# A minibinder at the active site of a folate-pathway kinase

Target sequence: MATAYLGLGSNLGDRQSHIIAAIRRLTAPTLTIADVSSIYETEPVGRTPEPVPMYLNCVIRVRTEMSPQELLSHAQSVERAGGRLPTFRWGPRTIDVDVLLYDDLMISTDTLTIPHPRLKERAFVLVPLAELDADLVLPDGSSVSALLEAPHVRSQAIRRLGPVDLALDSVLAGGE

Starting binder: MGISDEAIRYGKEMIKNGSKEEIREVLPFSKEQVEIYKKQKEKWPLDYRALEEVYNALKKRVQ

Co-folded model of the target and the binder:
């Protein structure tokens, strides 16, 4: 049984409903949701042919019997189940599910890097991680609370919207 | 998690499996992300590095 952290993000359509649906789809006999952060709103960085909405992001802590590679495959299957809204060919999915941390492991393969290679600079990952565990230390010894104090992280616009409401069955029932 | 993640993910797929024509279509988008993040490199050094690596590999595929 391992503890892992997953990042969830959506900037298309009903963003909160996509996050809620993904959390429910992630639940499996071999994976349970241990905790869910608040939802945070962040500005997109980068440029697309069409303007895109602000991102909603959260982080979840899970307990799982899946290996790191199995967990990645599971996250990818949940992303596929969310589908794509018609945008441009290389545009975003309706939901992103990223493996952020898996116990204290450091993994670097062609398909999987854990800790996620860009998490240390991202307020939209670090803020919800700290919400779930204020004392969290990464495998390389970096403290999440200390990373949040870096000027380039502090300068990122991020707004807490509130907790995830997993009791919204009507939203999930209407999503077929 | 963001536009950079989609650009990196799609770019890596094209590096592995894309035709030269498909790669030529994505190059301007990939280059644009590199230039945007280059201007914000102090905020996003890791995103910038990943985007630059993908762009350079795509460019090599069509040379």
């Amino acid at each position: 049984m391992a503890t892992a952290y997953l990042g969830l993000g959506s900037n298309l359509g009903d963003r909160q409903s996509h996050i809620i649906a993904a959390i429910r789809r992630l639940t499996a006999p071999t994976l349970t949701i241990a905790d869910v952060s608040s939802i945070y709103e962040t500005e997109p960085v980068g440029r697309t042919p069409e303007p895109v909405p602000m991102y909603l992001n959260c982080v979840i802590r899970v307990r799982t019997e899946m290996s790191p590679q199995e967990l990645l495959s599971h996250a990818q299957s949940v992303e596929r189940a969310g589908g794509r809204l018609p945008t441009f060919r290389w545009g975003p999915r309706t939901i992103d599910v990223d493996v952020l941390l898996y116990d204290d492991l450091m993994i670097s393969t062609d398909t999987l890097t854990i800790p996620h290679p860009r998490l240390k600079e991202r307020a939209f990952v670090l803020v919800p991680l700290a919400e779930l565990d204020a004392d969290l230390v990464l495998p390389d010894g970096s403290s999440v609370s200390a990373l949040l104090e870096a000027p380039h992280v502090r300068s990122q616009a991020i707004r807490r919207l509130g907790p995830v409401d997993l009791a919204l069955d009507s939203v999930l029932a209407g999503g077929e | 998690m963001g536009i950079s993640d989609e650009a990196i993910r799609y770019g890596k797929e094209m590096i592995k499996n894309g035709s030269k024509e498909e790669i030529r279509e994505v190059l301007p988008f990939s280059k644009e992300q590199v230039e945007i993040y280059k201007k914000q490199k102090e905020k996003w050094p890791l995103d910038y590095r990943a985007l630059e690596e993908v762009y350079n590999a795509l460019k090599k595929r069509v040379q």

Our target was 2-amino-4-hydroxy-6-hydroxymethyldihydropteridine diphosphokinase from Armatimonadota, and the binder had 63 residues. The site had a floor of strands carrying the target's G7, Y55, D96 and D98. Around it lay loops bearing V45, W90 and several arginines, including R47, R89, R118 and R122.

Every structure and binding effect you will see here was computed, not measured. Each variant was compared with its parent, the best design up to that point.

## The N-terminus and first helix

We begin with M1F, at the binder's tip, where methionine lay against the target's G7, D98 and F124. Against the parent, this variant lost on predicted affinity. The ring kept those partners and reached L8, L100 and V125, but the binder's I3, Y10 and W44 each gave up some packing. Perhaps accommodating the ring disturbed the fit elsewhere.

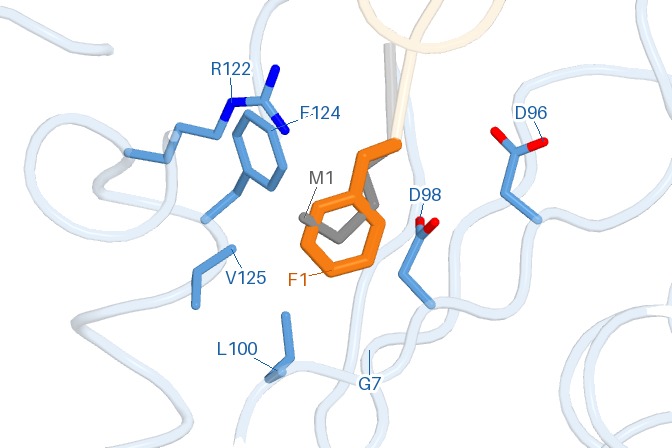
M1F, with the old side chain in gray, the new one in orange, and target residues including G7, D98 and F124 in blue. These views use one predicted model apiece and draw its polar contacts as dashes; the text follows the consensus of the predictions, so the two can differ.

Y10D replaced a first-helix tyrosine that rested on the target's R89 and W90. At a glance, it seemed to hurt predicted binding. No reliable bound arrangement emerged, so we can only infer that a small, charged aspartate was a poor substitute for a ring beside tryptophan.

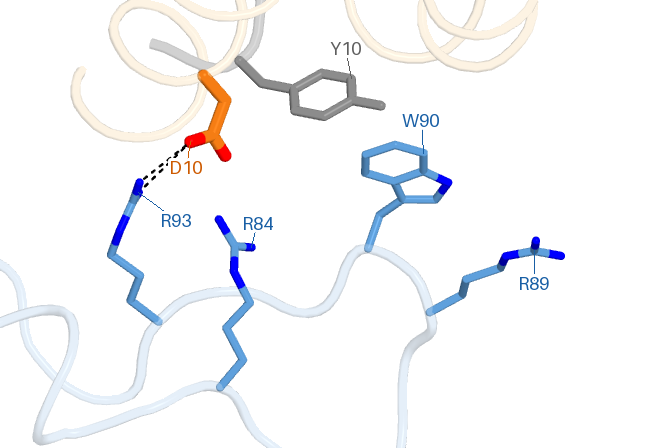
Y10D, with the target's R84, R89, W90 and R93.

G2M added a side chain where glycine only grazed the target's Y55 and D96. If it were made, the prediction said, binding would probably improve, so this variant became the parent. The methionine settled against the target's V45, R122 and F124, plausibly filling a largely hydrophobic space. Meanwhile, the binder's M1 left F124 for G9 and Y55, and its backbone hydrogen-bonded to the target's N57.

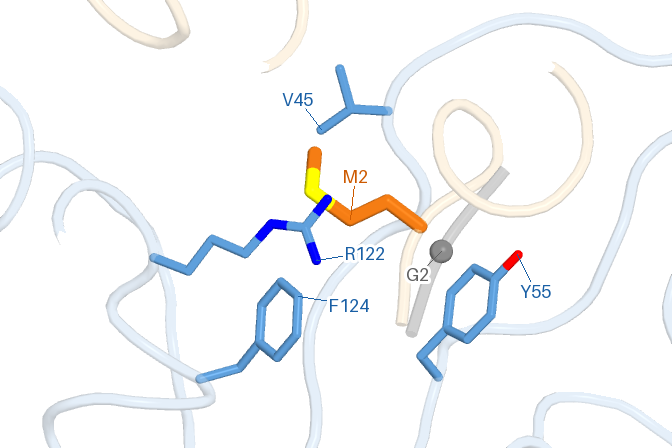
G2M, with the target's V45, Y55, R122 and F124.

## The second helix and the binder's tip

Y37S changed a second-helix tyrosine that packed on the target's V45 and hydrogen-bonded to its backbone. Binding was expected to be poorer. Serine held no steady contact, and new interactions elsewhere did not compensate. It still had a hydroxyl, but presumably lacked the reach to use it.

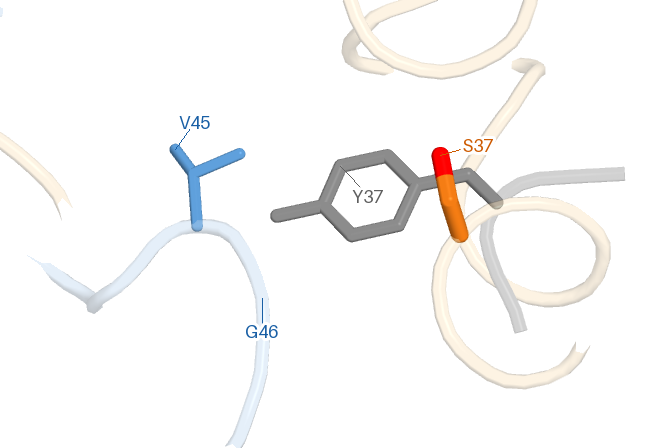
Y37S, with the target's V45 and G46.

M2F/E25V paired two replacements. The binder's M2 sat against the target's V45, R122 and F124, while E25 formed a salt bridge with R89. This one was dropped, as it was predicted to bind far worse. Phenylalanine kept methionine's partners, whereas valine made no lasting contact. The lost salt bridge was a natural suspect, but neither replacement was tried alone.

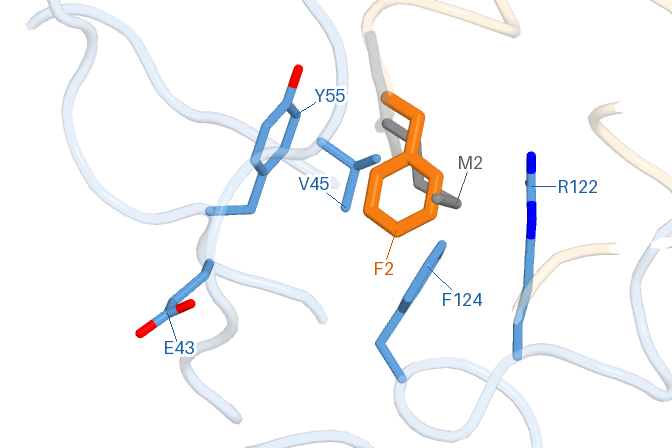
M2F, with target residues including V45, R122 and F124.

I3F came at the start of the first helix, where isoleucine nestled along the target's loop from P44 to T48 and made a backbone hydrogen bond to Y55. In terms of modelled binding, it was inferior to the parent. The ring merely brushed the target's N11 and Y55, and the loop packing vanished. That space apparently suited a compact, branched side chain better.

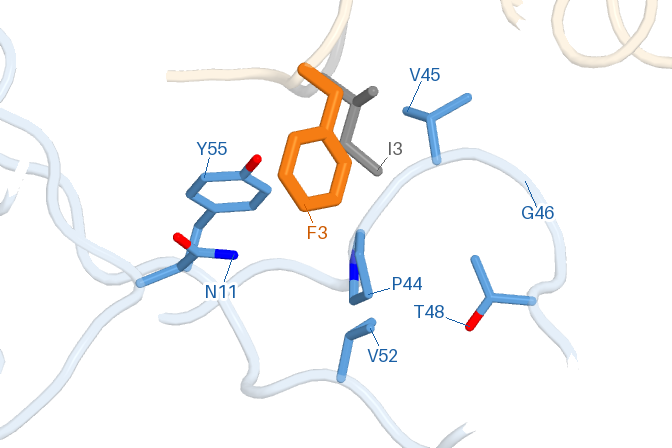
I3F, with target residues including V45, G46, T48 and Y55.

F29M took a second-helix ring that leaned on the target's W90. Against the parent, the variant lost on computed affinity. Methionine found no stable partner, which suggests that a flexible hydrophobic chain could not stand in for a flat aromatic face.

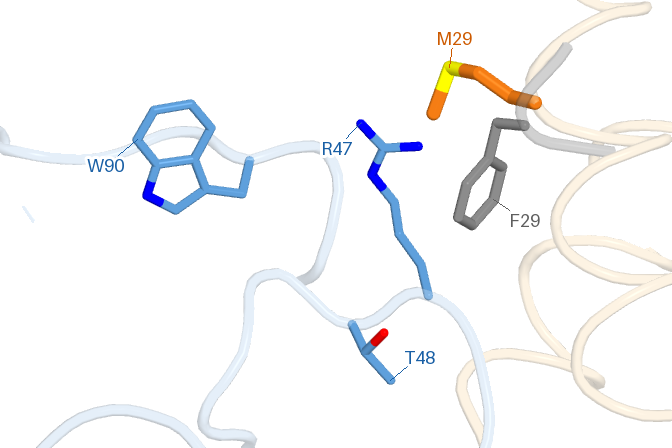
F29M, with the target's R47, T48 and W90.

In M1E/L46I, the binder's M1 had touched the target's G9, Y55, D96 and D98, and L46, in the third helix, had packed on R118 and E121. The pair seemed to hurt predicted binding badly. Isoleucine kept leucine's contacts, while glutamate lost G9 and brought a negative charge close to both aspartates. Repulsion was the likely problem, though the pairing left that unproven.

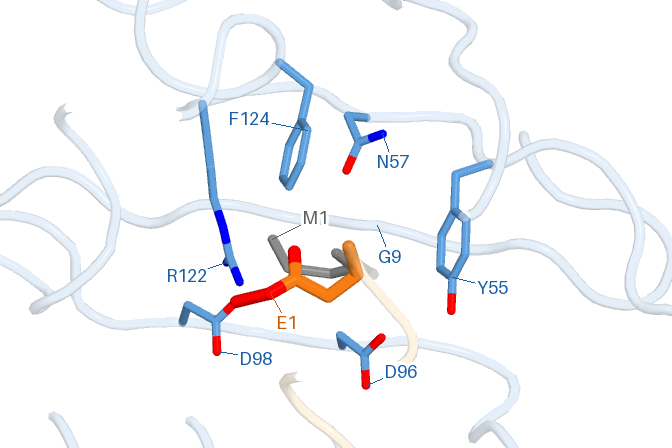
M1E, with target residues including Y55, N57, D96 and D98.

## Along the target's arginine-bearing loops

I8V/Q33Y changed the binder's I8, which packed on the target's R118, and Q33, which hydrogen-bonded to the backbone of R47. If this pair were made, binding would probably be severely compromised, according to the calculation. It gave no trustworthy bound structure. Valine may have been too short or tyrosine too bulky, and we cannot tell which mattered.

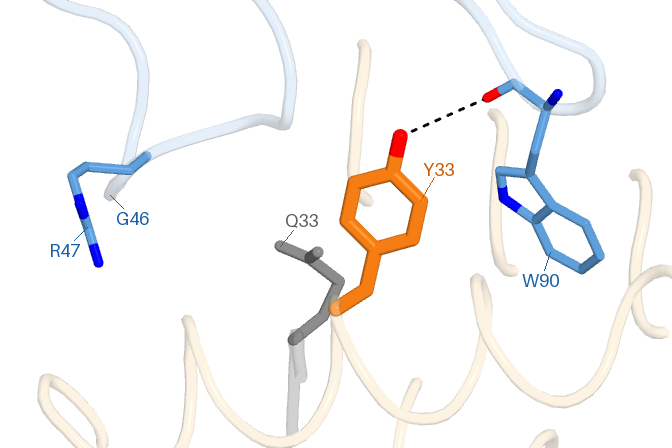
Q33Y, with the target's G46, R47 and W90.

Y10I/Q33R revisited the binder's tyrosine on the target's R89 and W90, and its glutamine at the R47 backbone. Binding was forecast to be much poorer. Isoleucine held on to W90 alone, the new arginine had no steady partner, and the binder's I3 lost some loop packing. Placing a positive charge near the target's R47 may have contributed, but so may losing the ring.

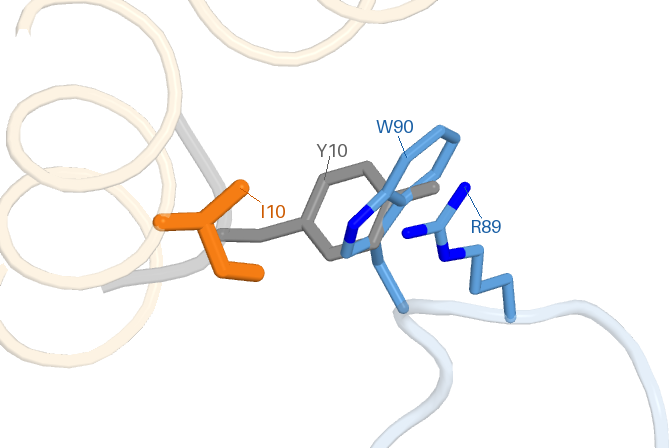
Y10I, with the target's R89 and W90.

E32K reversed the charge of a second-helix glutamate that packed and formed a salt bridge with the target's R47. The variant was dropped for far weaker predicted binding. Lysine made no lasting contact, and the binder's I3 slipped off the target's P44 and V45. Trading attraction for repulsion probably loosened the hold on that whole loop.

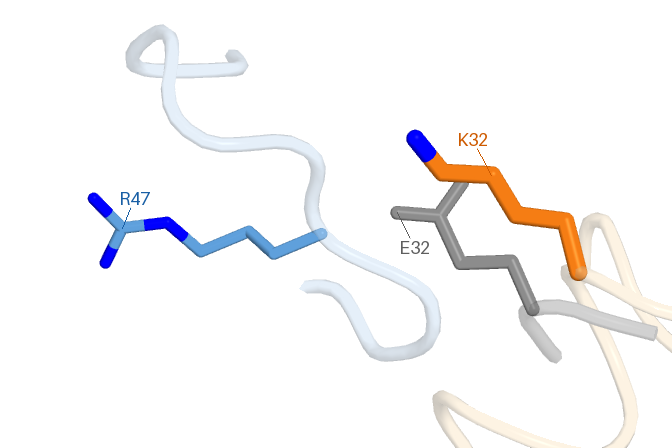
E32K, with the target's R47.

E22A shortened a second-helix glutamate that only skimmed the target's R89. In terms of computed binding, it was on par with the parent, which stayed in place. Alanine had no steady contact, but there had apparently been little to lose.

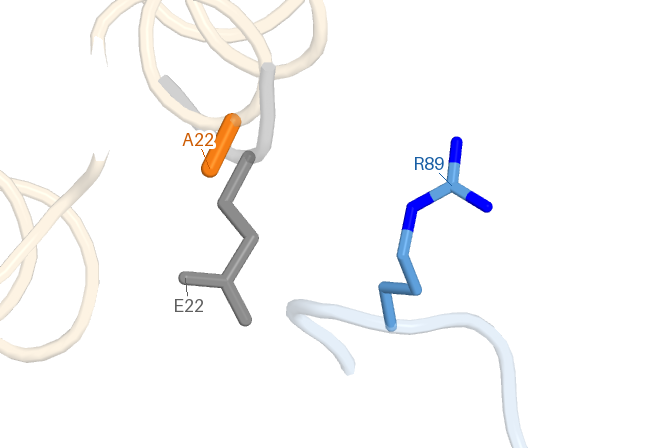
E22A, with the target's R89.

E22Q kept the length of that same glutamate at the fringe of the target's R89 and removed its charge. Against the parent, it roughly tied on predicted affinity and was not carried forward. Glutamine did not engage the target either, so this position seemed to contribute little.

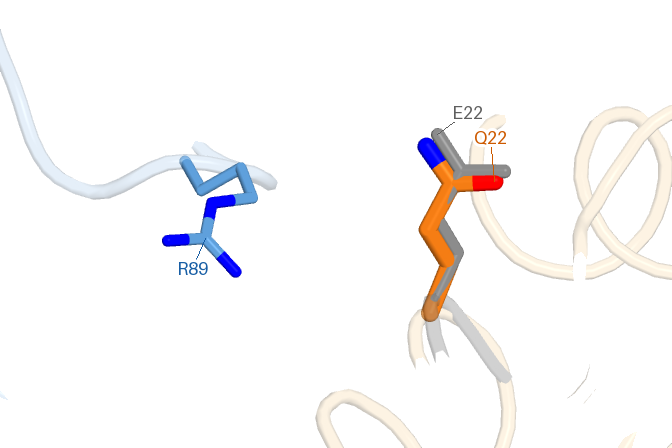
E22Q, with the target's R89.

## The strand floor and the first helix

M1F was now tried on the parent carrying G2M, where the binder's M1 lay against the target's G9, Y55, D96 and D98. This time it seemed to help predicted binding, and the variant became the parent. The ring kept those contacts and the backbone bond to N57, and extended across G7, L8 and V97. The binder's I3 also gained a backbone hydrogen bond with the target's V45.

Notice that only position 2 distinguished the two M1F variants. With the binder's M2 occupying the space by the target's F124, the ring was probably steered into a better seat on the strands.

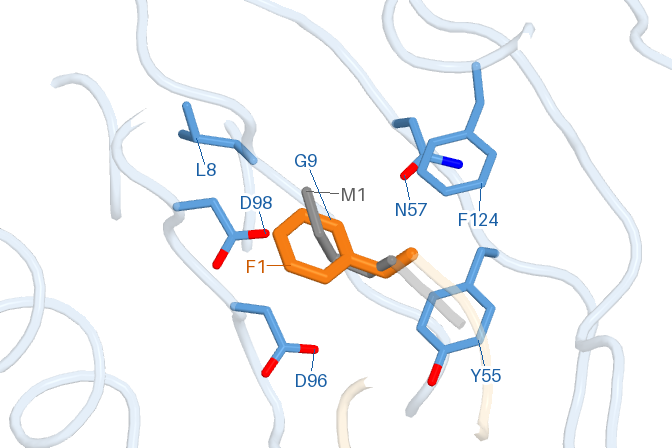
M1F, with target residues including L8, G9, Y55, N57 and D96.

E6Y/M14L changed two first-helix residues. The binder's E6 packed on the target's P92 but sat near the like-charged D96, while M14 had no regular contact. Were the pair made, the model suggested, binding would probably improve, and both replacements passed into the new parent.

Tyrosine hydrogen-bonded to the target's Y55 and D96 and packed on them as well as G91 and P92. Elsewhere, the binder's F29 reached the target's F88, while L14 stayed off the interface. Exchanging repulsion for hydrogen bonds was an appealing explanation, although no variant separated it from a possible effect of leucine on the binder's fold.

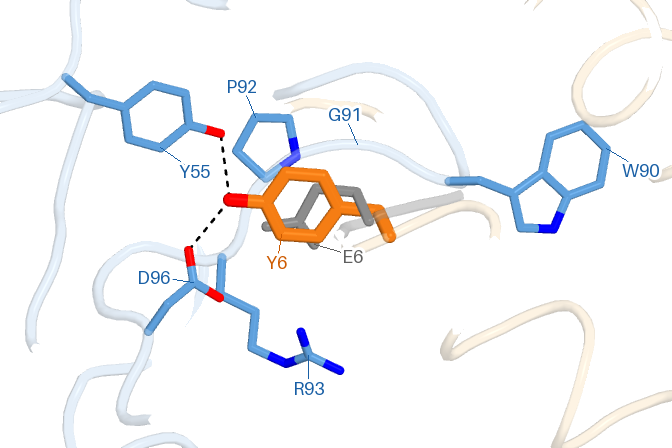
E6Y, with target residues including Y55, G91, P92 and D96.

D5T replaced a first-helix aspartate that formed salt bridges with the target's R118 and R122, though it also lay near D98. Binding was expected to be far poorer, and the parent stood. No dependable complex was obtained. Presumably the pull of the arginines had mattered more than any repulsion from the neighboring aspartate.

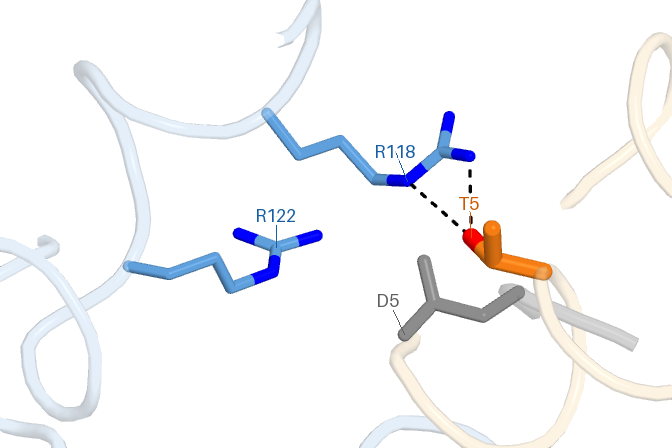
D5T, with the target's R118 and R122.

## What the predictions favored

The best design carried M1F/G2M/E6Y/M14L. It was predicted to bind far better than the starting binder, with a confidently modelled interface.

Final binder: FMISDYAIRYGKELIKNGSKEEIREVLPFSKEQVEIYKKQKEKWPLDYRALEEVYNALKKRVQ

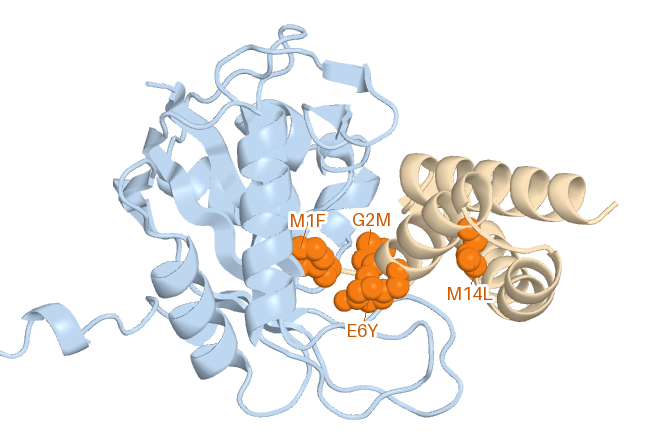
The final complex, with the target in pale blue, the binder in pale orange, and side chains that differ from the start as orange spheres.

So what did this target want? At the binder's tip, the predictions favored methionine at position 2, against the target's V45 and F124, and phenylalanine at position 1 once that methionine was present. They preferred isoleucine to an aromatic ring at position 3. Tyrosine at 6, introduced together with L14, supplied a ring and a hydroxyl beside the target's Y55 and D96.

Around the rim, they favored keeping the binder's Y10 and F29 on the target's W90, Y37 on V45, and the acidic D5 and E32 facing the target's arginines. The binder's I8, E25, Q33 and L46 were changed only in pairs, so the case for each was weaker. W44 and D47 also held contacts near the target's R122 but went untested, while position 22 tolerated both neutral replacements.

The things to avoid, on these predictions, were a positive charge facing the target's R47, probably a negative one beside D96 and D98, and shrinking the side chains that reached the loops. An acid suited this site where it met an arginine, while the strand floor favored uncharged side chains that fitted alongside their neighbors.